# Substitutions in a minibinder against a Lysinibacillus helix-loop-helix protein

The target is a basic helix-loop-helix domain-containing protein from Lysinibacillus, and the sequence here may be just one domain of it.

Target sequence: MGQLKLSDIQKQVAELDNKKKFYLDKENDHFIYYYPKFAEDKINEIFEELISTGEYCKENKLDKLSTYDKAMEYLQFLIIKHFTSLKDELENETFDTHYKTMKALEKKGLHRVFLDHMFDSAEVIKVLERKNGVEKLGELVMIELEKDERNKNRQLHVLGK

The starting design, a three-helix minibinder of 68 residues: MSRAERERERERERQPGLVVAREILEKKFRGEPVTPEDLAFLREKNKDLKFTFKLFVLYNQVSLEASQ

Here is the predicted structure of the unmutated complex.
């Protein structure tokens, strides 16, 4: 009863794979699949995608993550993407398609419906306050700030040889 | 302490730390040295997760400005 067993882990993992329907219009059978519980590996994927999106925007001179509100907007969209059937539809799509999808959800007010009513608020907060995820963002910045000093030191060492 | 007073206090705390962070980032993109003191400041501030997320955003902002 109190000791954690492999079968307990396997059951909990299986529950994380369960999807539920959320009806937008039940009479016309319009629904989306979503995960009621947020698996940790999917939360990690969200932060990794946010990092790579930041690099894409930097490389392409896009201002899509250049303010707190824009970055938070996109993070919330990534929660929707990774915890609904939209993940499969967006898996091989471009950033432009992702951004257009986010804005389309916002135009219809669906982003608020999903985040405030479909998802459990405790699960959404888990992502927004995730220590490991946010720390990866900070580590990226610190690595970039330290990078030129390491390269300068390495370059001086090579030349001095 | 009133709601307005708490909001002003939060703004002061965020603004000074982010102002320093912006200065450090701007030095980096100008090619100027980022000092051990700069790095230590940011490491201490990064204990606050709200600061860390805003630092990530600020990095993207300053990087964009430097590329224009």
């Amino acid at each position: 009863m109190g000791q954690l067993k492999l079968s307990d882990i396997q059951k909990q993992v299986a529950e994380l794979d369960n999807k539920k329907k959320f009806y937008l219009d039940k009479e016309n059978d319009h629904f989306i699949y979503y995960y009621p519980k947020f698996a940790e590996d999917k939360i990690n994927e969200i932060f990794e995608e946010l990092i790579s999106t930041g690099e894409y925007c930097k490389e392409n001179k896009l201002d899509k993550l250049s303010t707190y509100d824009k970055a938070m907007e996109y993070l919330q969209f990534l929660i929707i993407k990774h915890f609904t059937s939209l993940k499969d539809e967006l898996e091989n799509e471009t950033f432009d398609t992702h951004y257009k999808t986010m804005k389309a959800l916002e135009k219809k007010g669906l982003h608020r419906v999903f985040l405030d009513h479909m998802f459990d608020s405790a699960e959404v907060i888990k992502v927004l306050e995730r220590k490991n995820g946010v720390e990866k963002l900070g580590e990226l910045v610190m690595i970039e700030l330290e990078k030129d000093e390491r390269n300068k030191n390495r370059q001086l060492h090579v030349l001095g040889k | 302490m009133s709601r307005a007073e708490r909001e002003r206090e939060r703004e002061r705390e965020r603004q000074p730390g982010l102002v320093v962070a912006r200065e450090i980032l701007e030095k980096k993109f100008r090619g100027e040295p980022v000092t051990p003191e700069d790095l230590a400041f940011l490491r201490e501030k990064n204990k606050d997760l709200k600061f860390t997320f805003k630092l990530f955003v600020l990095y993207n902002q300053v990087s964009l400005e430097a590329s224009q």

The site draws on two stretches of the target. One runs from L50 to L75 and includes a loop carrying K61, L62, D63, L65, S66 and T67. The other, from K131 to K152, is helical and mixes nonpolar side chains with charged ones. The binder's third helix touches both stretches, while its first two helices meet the second.

The structures and changes in binding described here are all computed, with nothing measured. Each variant is compared with its parent, the best design up to that point.

## 1. L64Y

Is the L64Y variant a stronger or weaker binder than the starting design?

Prediction: Much stronger.

On the binder's third helix, L64 rests against target loop residues K61, L62 and D63. Tyrosine keeps the same partners, and its broad ring and hydroxyl may suit this partly charged surface better. The gain comes even though binder K28 loses a hydrogen bond to the backbone of target E144. This variant becomes the parent.

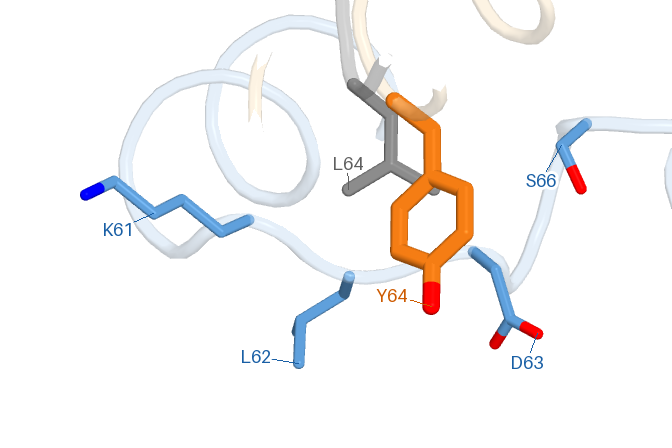
L64Y beside target K61, L62, D63 and S66, with the old side chain in gray, the new one in orange and target residues in blue. These views use one predicted model apiece and draw its polar contacts as dashes; the text goes by what most predictions agree on, which may be fewer bonds.

## 2. Y59K

Is Y59K likely to be harmful to binding?

Prediction: Yes, likely very harmful.

Binder Y59, on the third helix, spans both stretches of the site, hydrogen-bonding to target K58 and lying against V141 and E144. Lysine keeps only the V141 contact. The binder shifts, and its F53 and K54 lose touch with target L75 and Y68, respectively. A flexible, charged chain is apparently a poor stand-in for the ring.

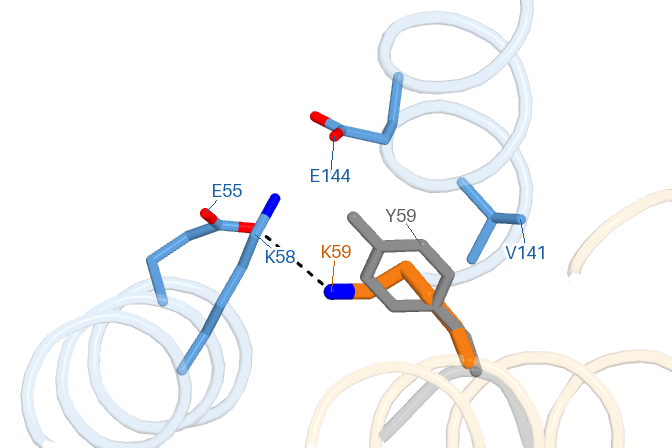
Y59K with target E55, K58, V141 and E144.

## 3. L39K/Y64E

Before L39K/Y64E goes on an order sheet, does it hurt binding?

Prediction: Yes, binding suffers badly.

In the parent, second-helix L39 touches target M142, L145 and E146, while Y64 covers the target loop. The variant cannot be placed reliably, so its contacts are unknown. Glutamate removes a ring and puts negative charge near target D63, a plausible cost, though the two substitutions are not separated here.

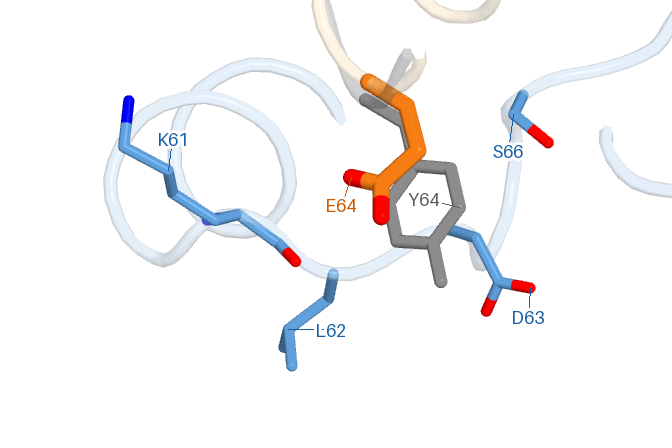
Y64E with target K61, L62, D63 and S66.

## 4. N46K/L49P/V57P

Does N46K/L49P/V57P bind more strongly or more weakly than the parent?

Prediction: Far more weakly.

Binder N46 only grazes target G138 and M142, but L49 meets target K131 and V134, and V57 meets target T67 and Y68. No dependable bound arrangement emerges for the variant. Proline lacks the backbone NH that helical hydrogen bonding uses, so two of them could well distort the third helix.

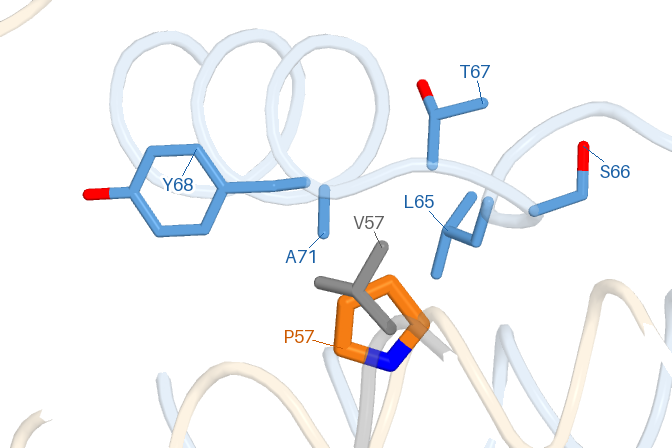
V57P with target L65, S66, T67, Y68 and A71.

## 5. Y59F/Q61R

Should we expect Y59F/Q61R to harm binding?

Prediction: No, it is likely beneficial.

Phenylalanine gives up the hydrogen bond to target K58 but keeps a ring against V141 and E144. Arginine, like the glutamine before it, touches target S66. Elsewhere, binder M1 and E9 now reach target T67, and binder R8 forms a salt bridge with target D69. Neither substitution can take sole credit, but the hydrogen bond seems dispensable in this setting. Both are carried forward.

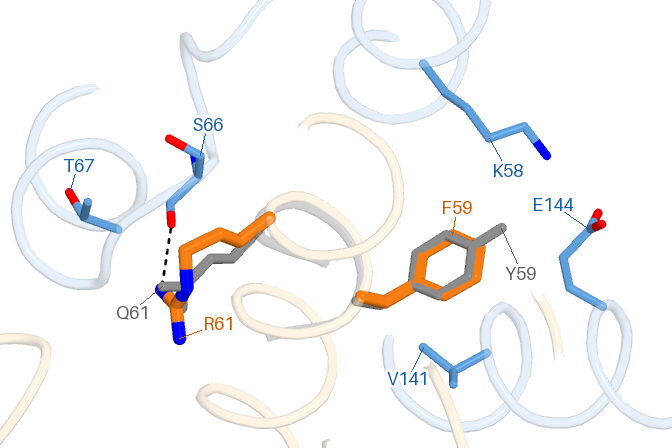
Y59F/Q61R with target K58, S66, T67, V141 and E144.

## 6. L39K/N60L

Suppose we order L39K/N60L: does binding suffer?

Prediction: No, the pair is essentially neutral.

Lysine at binder position 39 loses target L145, retains M142 and E146, and adds a salt bridge to E149. On the third helix, leucine at 60 keeps target L65 and also reaches G54. Binder F29 picks up target K58 as well. Gains and losses may cancel, and the parent stays as it is.

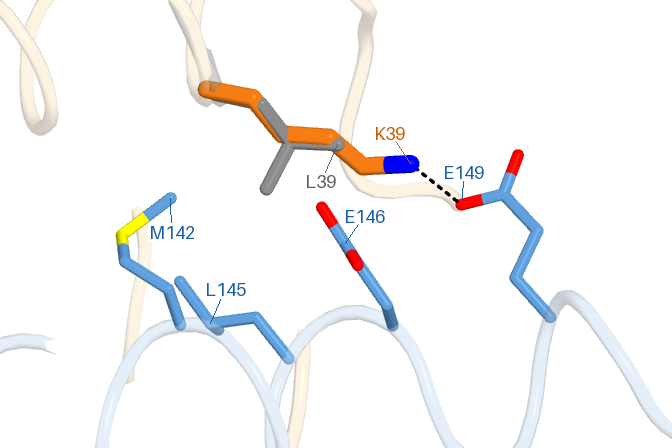
L39K with target M142, L145, E146 and E149.

## 7. E9H/T52K/Y64Q

Is E9H/T52K/Y64Q a stronger or weaker binder than the parent?

Prediction: Much weaker.

The parent's first-helix E9 touches target T67 and hydrogen-bonds to the backbone of Y68. Its T52 sits against target V134, and its Y64 against the loop. The variant finds no convincing position on the target. A long, charged lysine beside nonpolar V134 could be responsible, as could the missing ring or the replacement of E9.

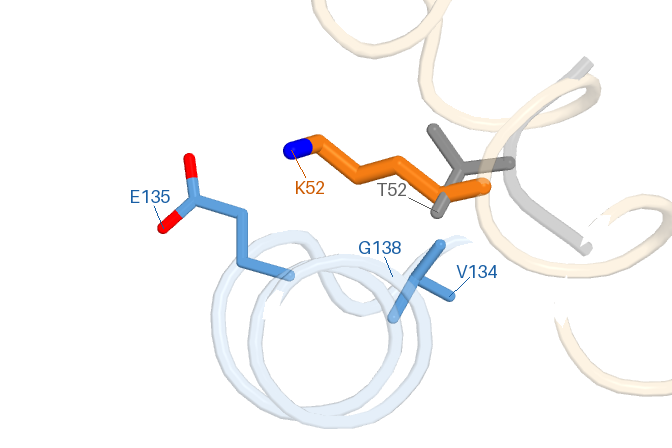
T52K with target V134, E135 and G138.

## 8. L42Y

Is L42Y likely to damage binding?

Prediction: Yes, and severely.

Binder L42, on the second helix, contacts target M142. Tyrosine extends that reach to V141 and L145, and binder N46 settles against target G138, but binder L55 loses target V141. The larger ring may crowd a space that neighboring side chains already fill well. Touching more residues need not mean a better fit.

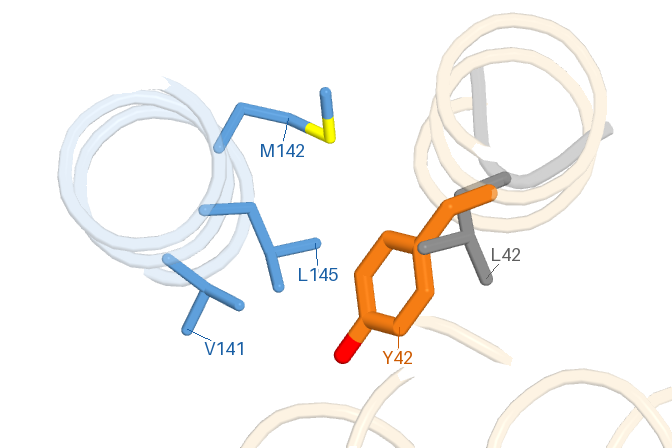
L42Y with target V141, M142 and L145.

## 9. L25H

Before ordering L25H, should we worry that it hurts binding?

Prediction: Yes, binding suffers greatly.

L25 reaches from the binder's first helix to target L145, one leucine against another. With histidine there, the model cannot settle on a complex. A polar ring probably fits this greasy contact poorly, and it might also disturb how the binder's own helices sit together.

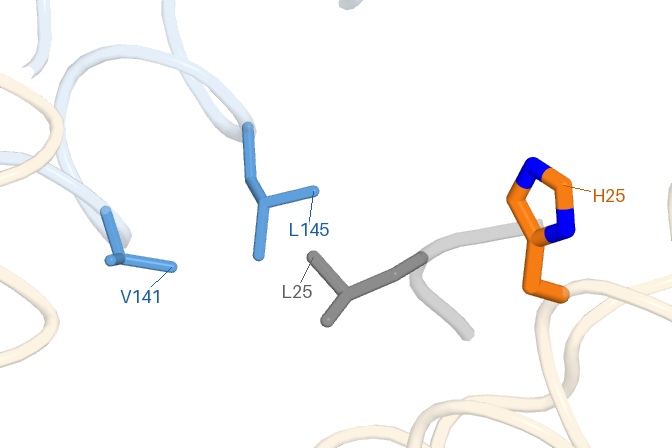
L25H laid onto the parent's pose, with target V141 and L145.

## 10. S63A

Does S63A make a stronger or weaker binder than the parent?

Prediction: Neither, it is about on par.

The parent's S63, on the third helix, only brushes target K58, whereas alanine makes a steadier contact with it. Alanine also suits helices, yet neither feature brings a clear gain. The serine hydroxyl appears to matter little, and the parent is kept.

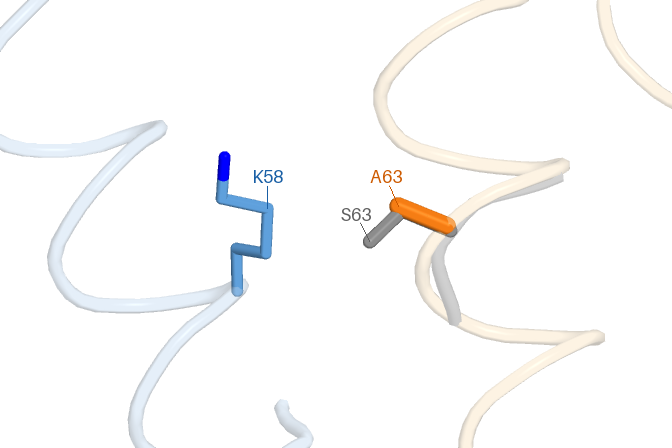
S63A with target K58.

## 11. P16A/G17A/F59Y

Is P16A/G17A/F59Y likely to be harmful to binding?

Prediction: No, likely beneficial.

Tyrosine at binder position 59 restores the hydrogen bond to target K58 and still lies against V141 and E144. Binder positions 16 and 17 have no lasting target contact before or after, but replacing proline and glycine with alanine may steady the first helix. The share due to each change is unknown. The target contacts of binder M1, R8 and E9 gained in variant 5 disappear, suggesting they are not essential. This variant becomes the parent.

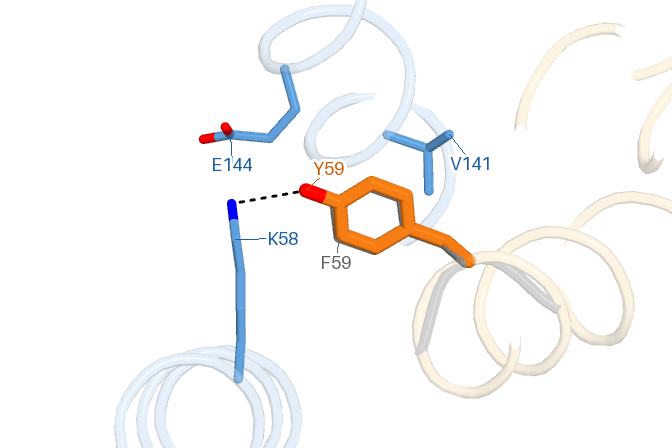
F59Y with target K58, V141 and E144.

## 12. L39K/V57T/Y64A

If L39K/V57T/Y64A goes on the order sheet, do we lose binding strength?

Prediction: Yes, a great deal.

No trustworthy complex is obtained. L39K has already appeared in a neutral pair, so suspicion leans toward the other two substitutions. Threonine adds a hydroxyl where binder V57 meets target T67 and Y68, and alanine removes the ring covering target K61, L62 and D63.

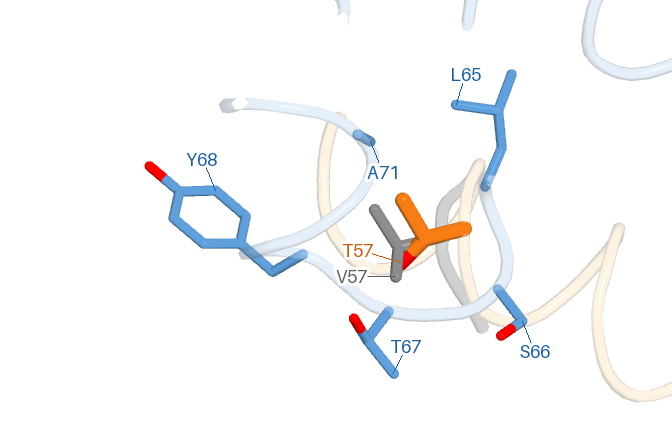
V57T with target L65, S66, T67, Y68 and A71.

## 13. L39Y/L42E

Is the L39Y/L42E variant a stronger or weaker binder than the parent?

Prediction: Far weaker.

Both second-helix leucines lie against target M142, with binder L39 also reaching target L145 and E146. Where the variant would sit is uncertain. Burying glutamate against methionine would be costly, particularly near acidic target E146, although the bulk of tyrosine may also contribute.

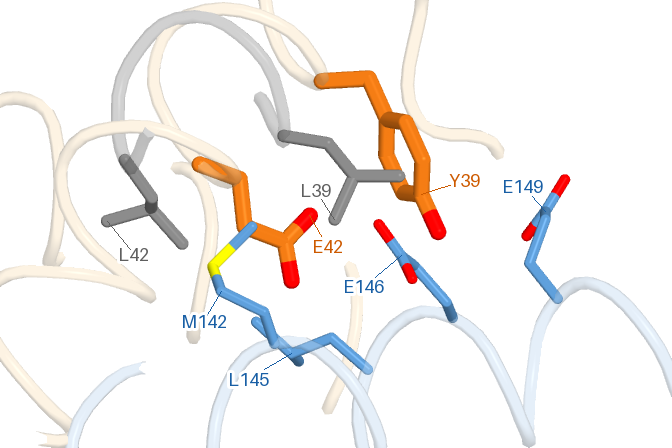
L39Y/L42E laid onto the parent's pose, with target M142, L145, E146 and E149.

## 14. R43T/L55A/F56G

Would you expect R43T/L55A/F56G to harm binding?

Prediction: Yes, the likely harm is large.

Binder R43 touches target M142 and forms a salt bridge with E146. Binder L55 covers target V141, and binder F56 nestles among target L50, L65, L137 and L140. With all three shortened, no reliable docking remains. Lost nonpolar surface, a lost charge pair and a helix-loosening glycine are all plausible causes.

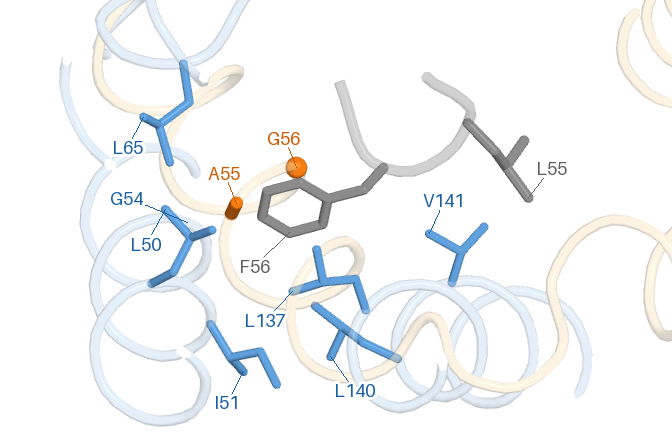
L55A/F56G laid onto the parent's pose, with target residues including L50, L65, L137, L140 and V141.

## 15. F56L/Y59R/S67N

Before we order F56L/Y59R/S67N, does it hurt binding?

Prediction: Yes, binding suffers heavily.

These third-helix changes shift the binder. Its L56 keeps target L137 but trades L50, L65 and L140 for Y68 and V134. Its R59 loses target K58 and forms salt bridges with D69 and E144, while its N67 lets go of target K61. Binder L25, L49 and F53 also lose contacts. The new salt bridges apparently cannot make up for the disrupted nonpolar fit.

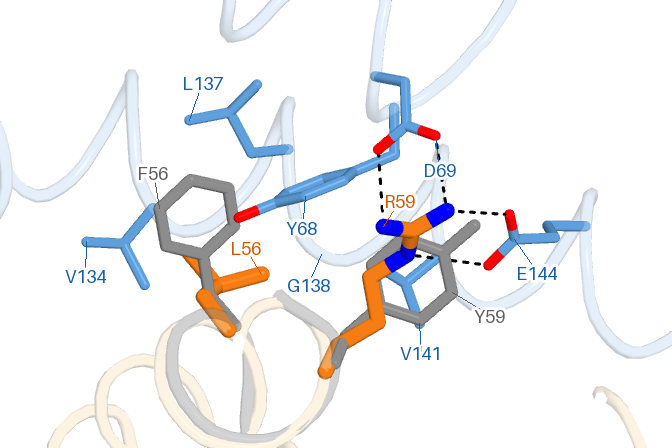
F56L/Y59R with the parent laid onto the new pose, showing target residues including Y68, D69, V134, L137, V141 and E144.

## 16. L55E

Does L55E strengthen or weaken binding relative to the parent?

Prediction: It weakens binding sharply.

Binder L55, on the third helix, sits against target V141, and with glutamate the binder has no well-defined placement. Valine offers a carboxylate neither a countercharge nor a side-chain hydrogen bond, so the probable cost is pulling that charge out of water.

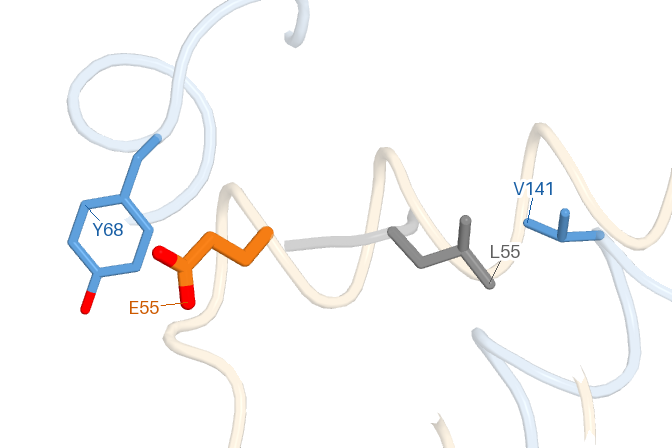
L55E laid onto the parent's pose, with target Y68 and V141.

## 17. V34M/L42I/R43Y

Is V34M/L42I/R43Y likely to impair binding?

Prediction: Yes, it is likely harmful.

In a binder loop, V34 hardly reaches target L145 and E149, whereas methionine rests on L145 and makes a backbone hydrogen bond to E149. Binder I42 keeps target M142 and adds L145. However, binder Y43 loses the salt bridge to target E146, and binder L25 loses target L145. These losses may outweigh the additions.

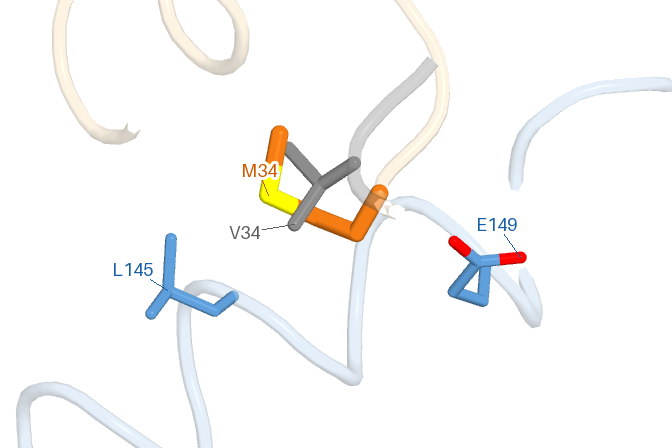
V34M with target L145 and E149.

## 18. T52W/Y59H/Y64F

Before T52W/Y59H/Y64F joins an order sheet, does it hurt binding?

Prediction: Yes, by a wide margin.

Tryptophan at binder position 52 leaves target V134 for G138, E139 and M142. Histidine keeps target V141 but hydrogen-bonds to E144 instead of K58, and phenylalanine retains the loop contacts. Meanwhile, binder F53 loses target L75 and binder F56 loses target L140. The bulky tryptophan may unseat the third helix, though its effect is not isolated.

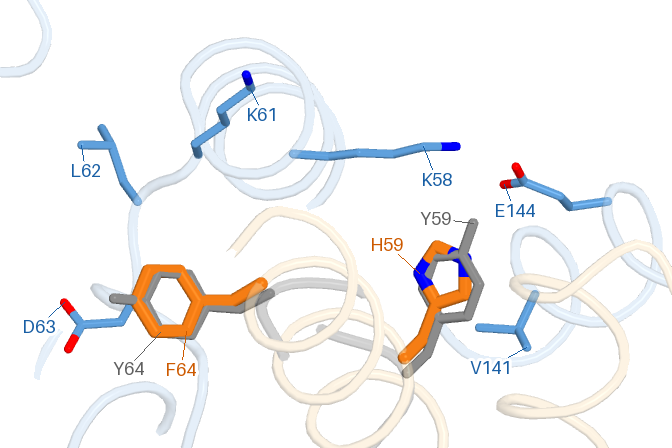
Y59H/Y64F with target K58, K61, L62, D63, V141 and E144.

## What this target wants from a binder

The best design is variant 11, which differs from the start by P16A/G17A/Q61R/Y64 in place of L64. It is predicted to bind far better than the start, and its interface is modelled with confidence.

Final sequence: MSRAERERERERERQAALVVAREILEKKFRGEPVTPEDLAFLREKNKDLKFTFKLFVLYNRVSYEASQ

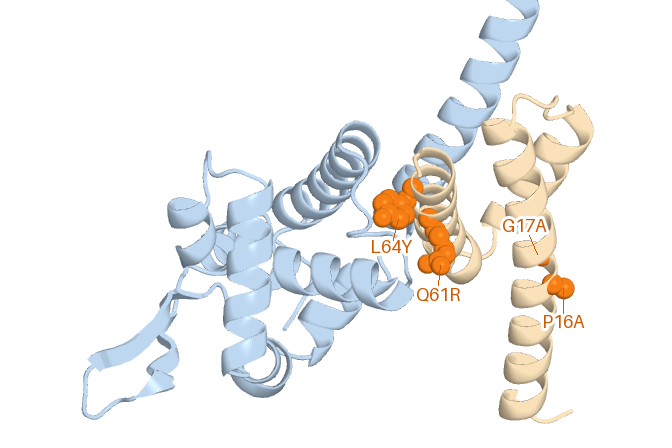
The final complex, with the target in pale blue, the binder in pale orange and side chains that differ from the start as orange spheres.

The predictions favor a nonpolar face on the binder's third helix. Its F53 lies among target Y68, A71, M72, L75 and L137, its F56 among target L50, L65, L137 and L140, and its L55 on target V141. Tyrosine or phenylalanine suits binder position 59. Tyrosine at 64, against the target loop, is the only substitution shown to help on its own.

Around target M142 and L145, the predictions favor keeping binder L25 and L42, and probably R43 for its salt bridge to target E146. Binder position 63 accepts alanine, and 39 accepts lysine when paired with N60L. Binder A16, A17 and R61 belong to favorable combinations, with their individual worth untested.

The predictions argue against charge at binder positions 55 and 59, histidine at 25 and tyrosine at 42. Less certainly, because the evidence comes from combined substitutions, they also disfavor large side chains at 52, smaller ones at 56, losing the ring at 64, and proline or glycine within the third helix.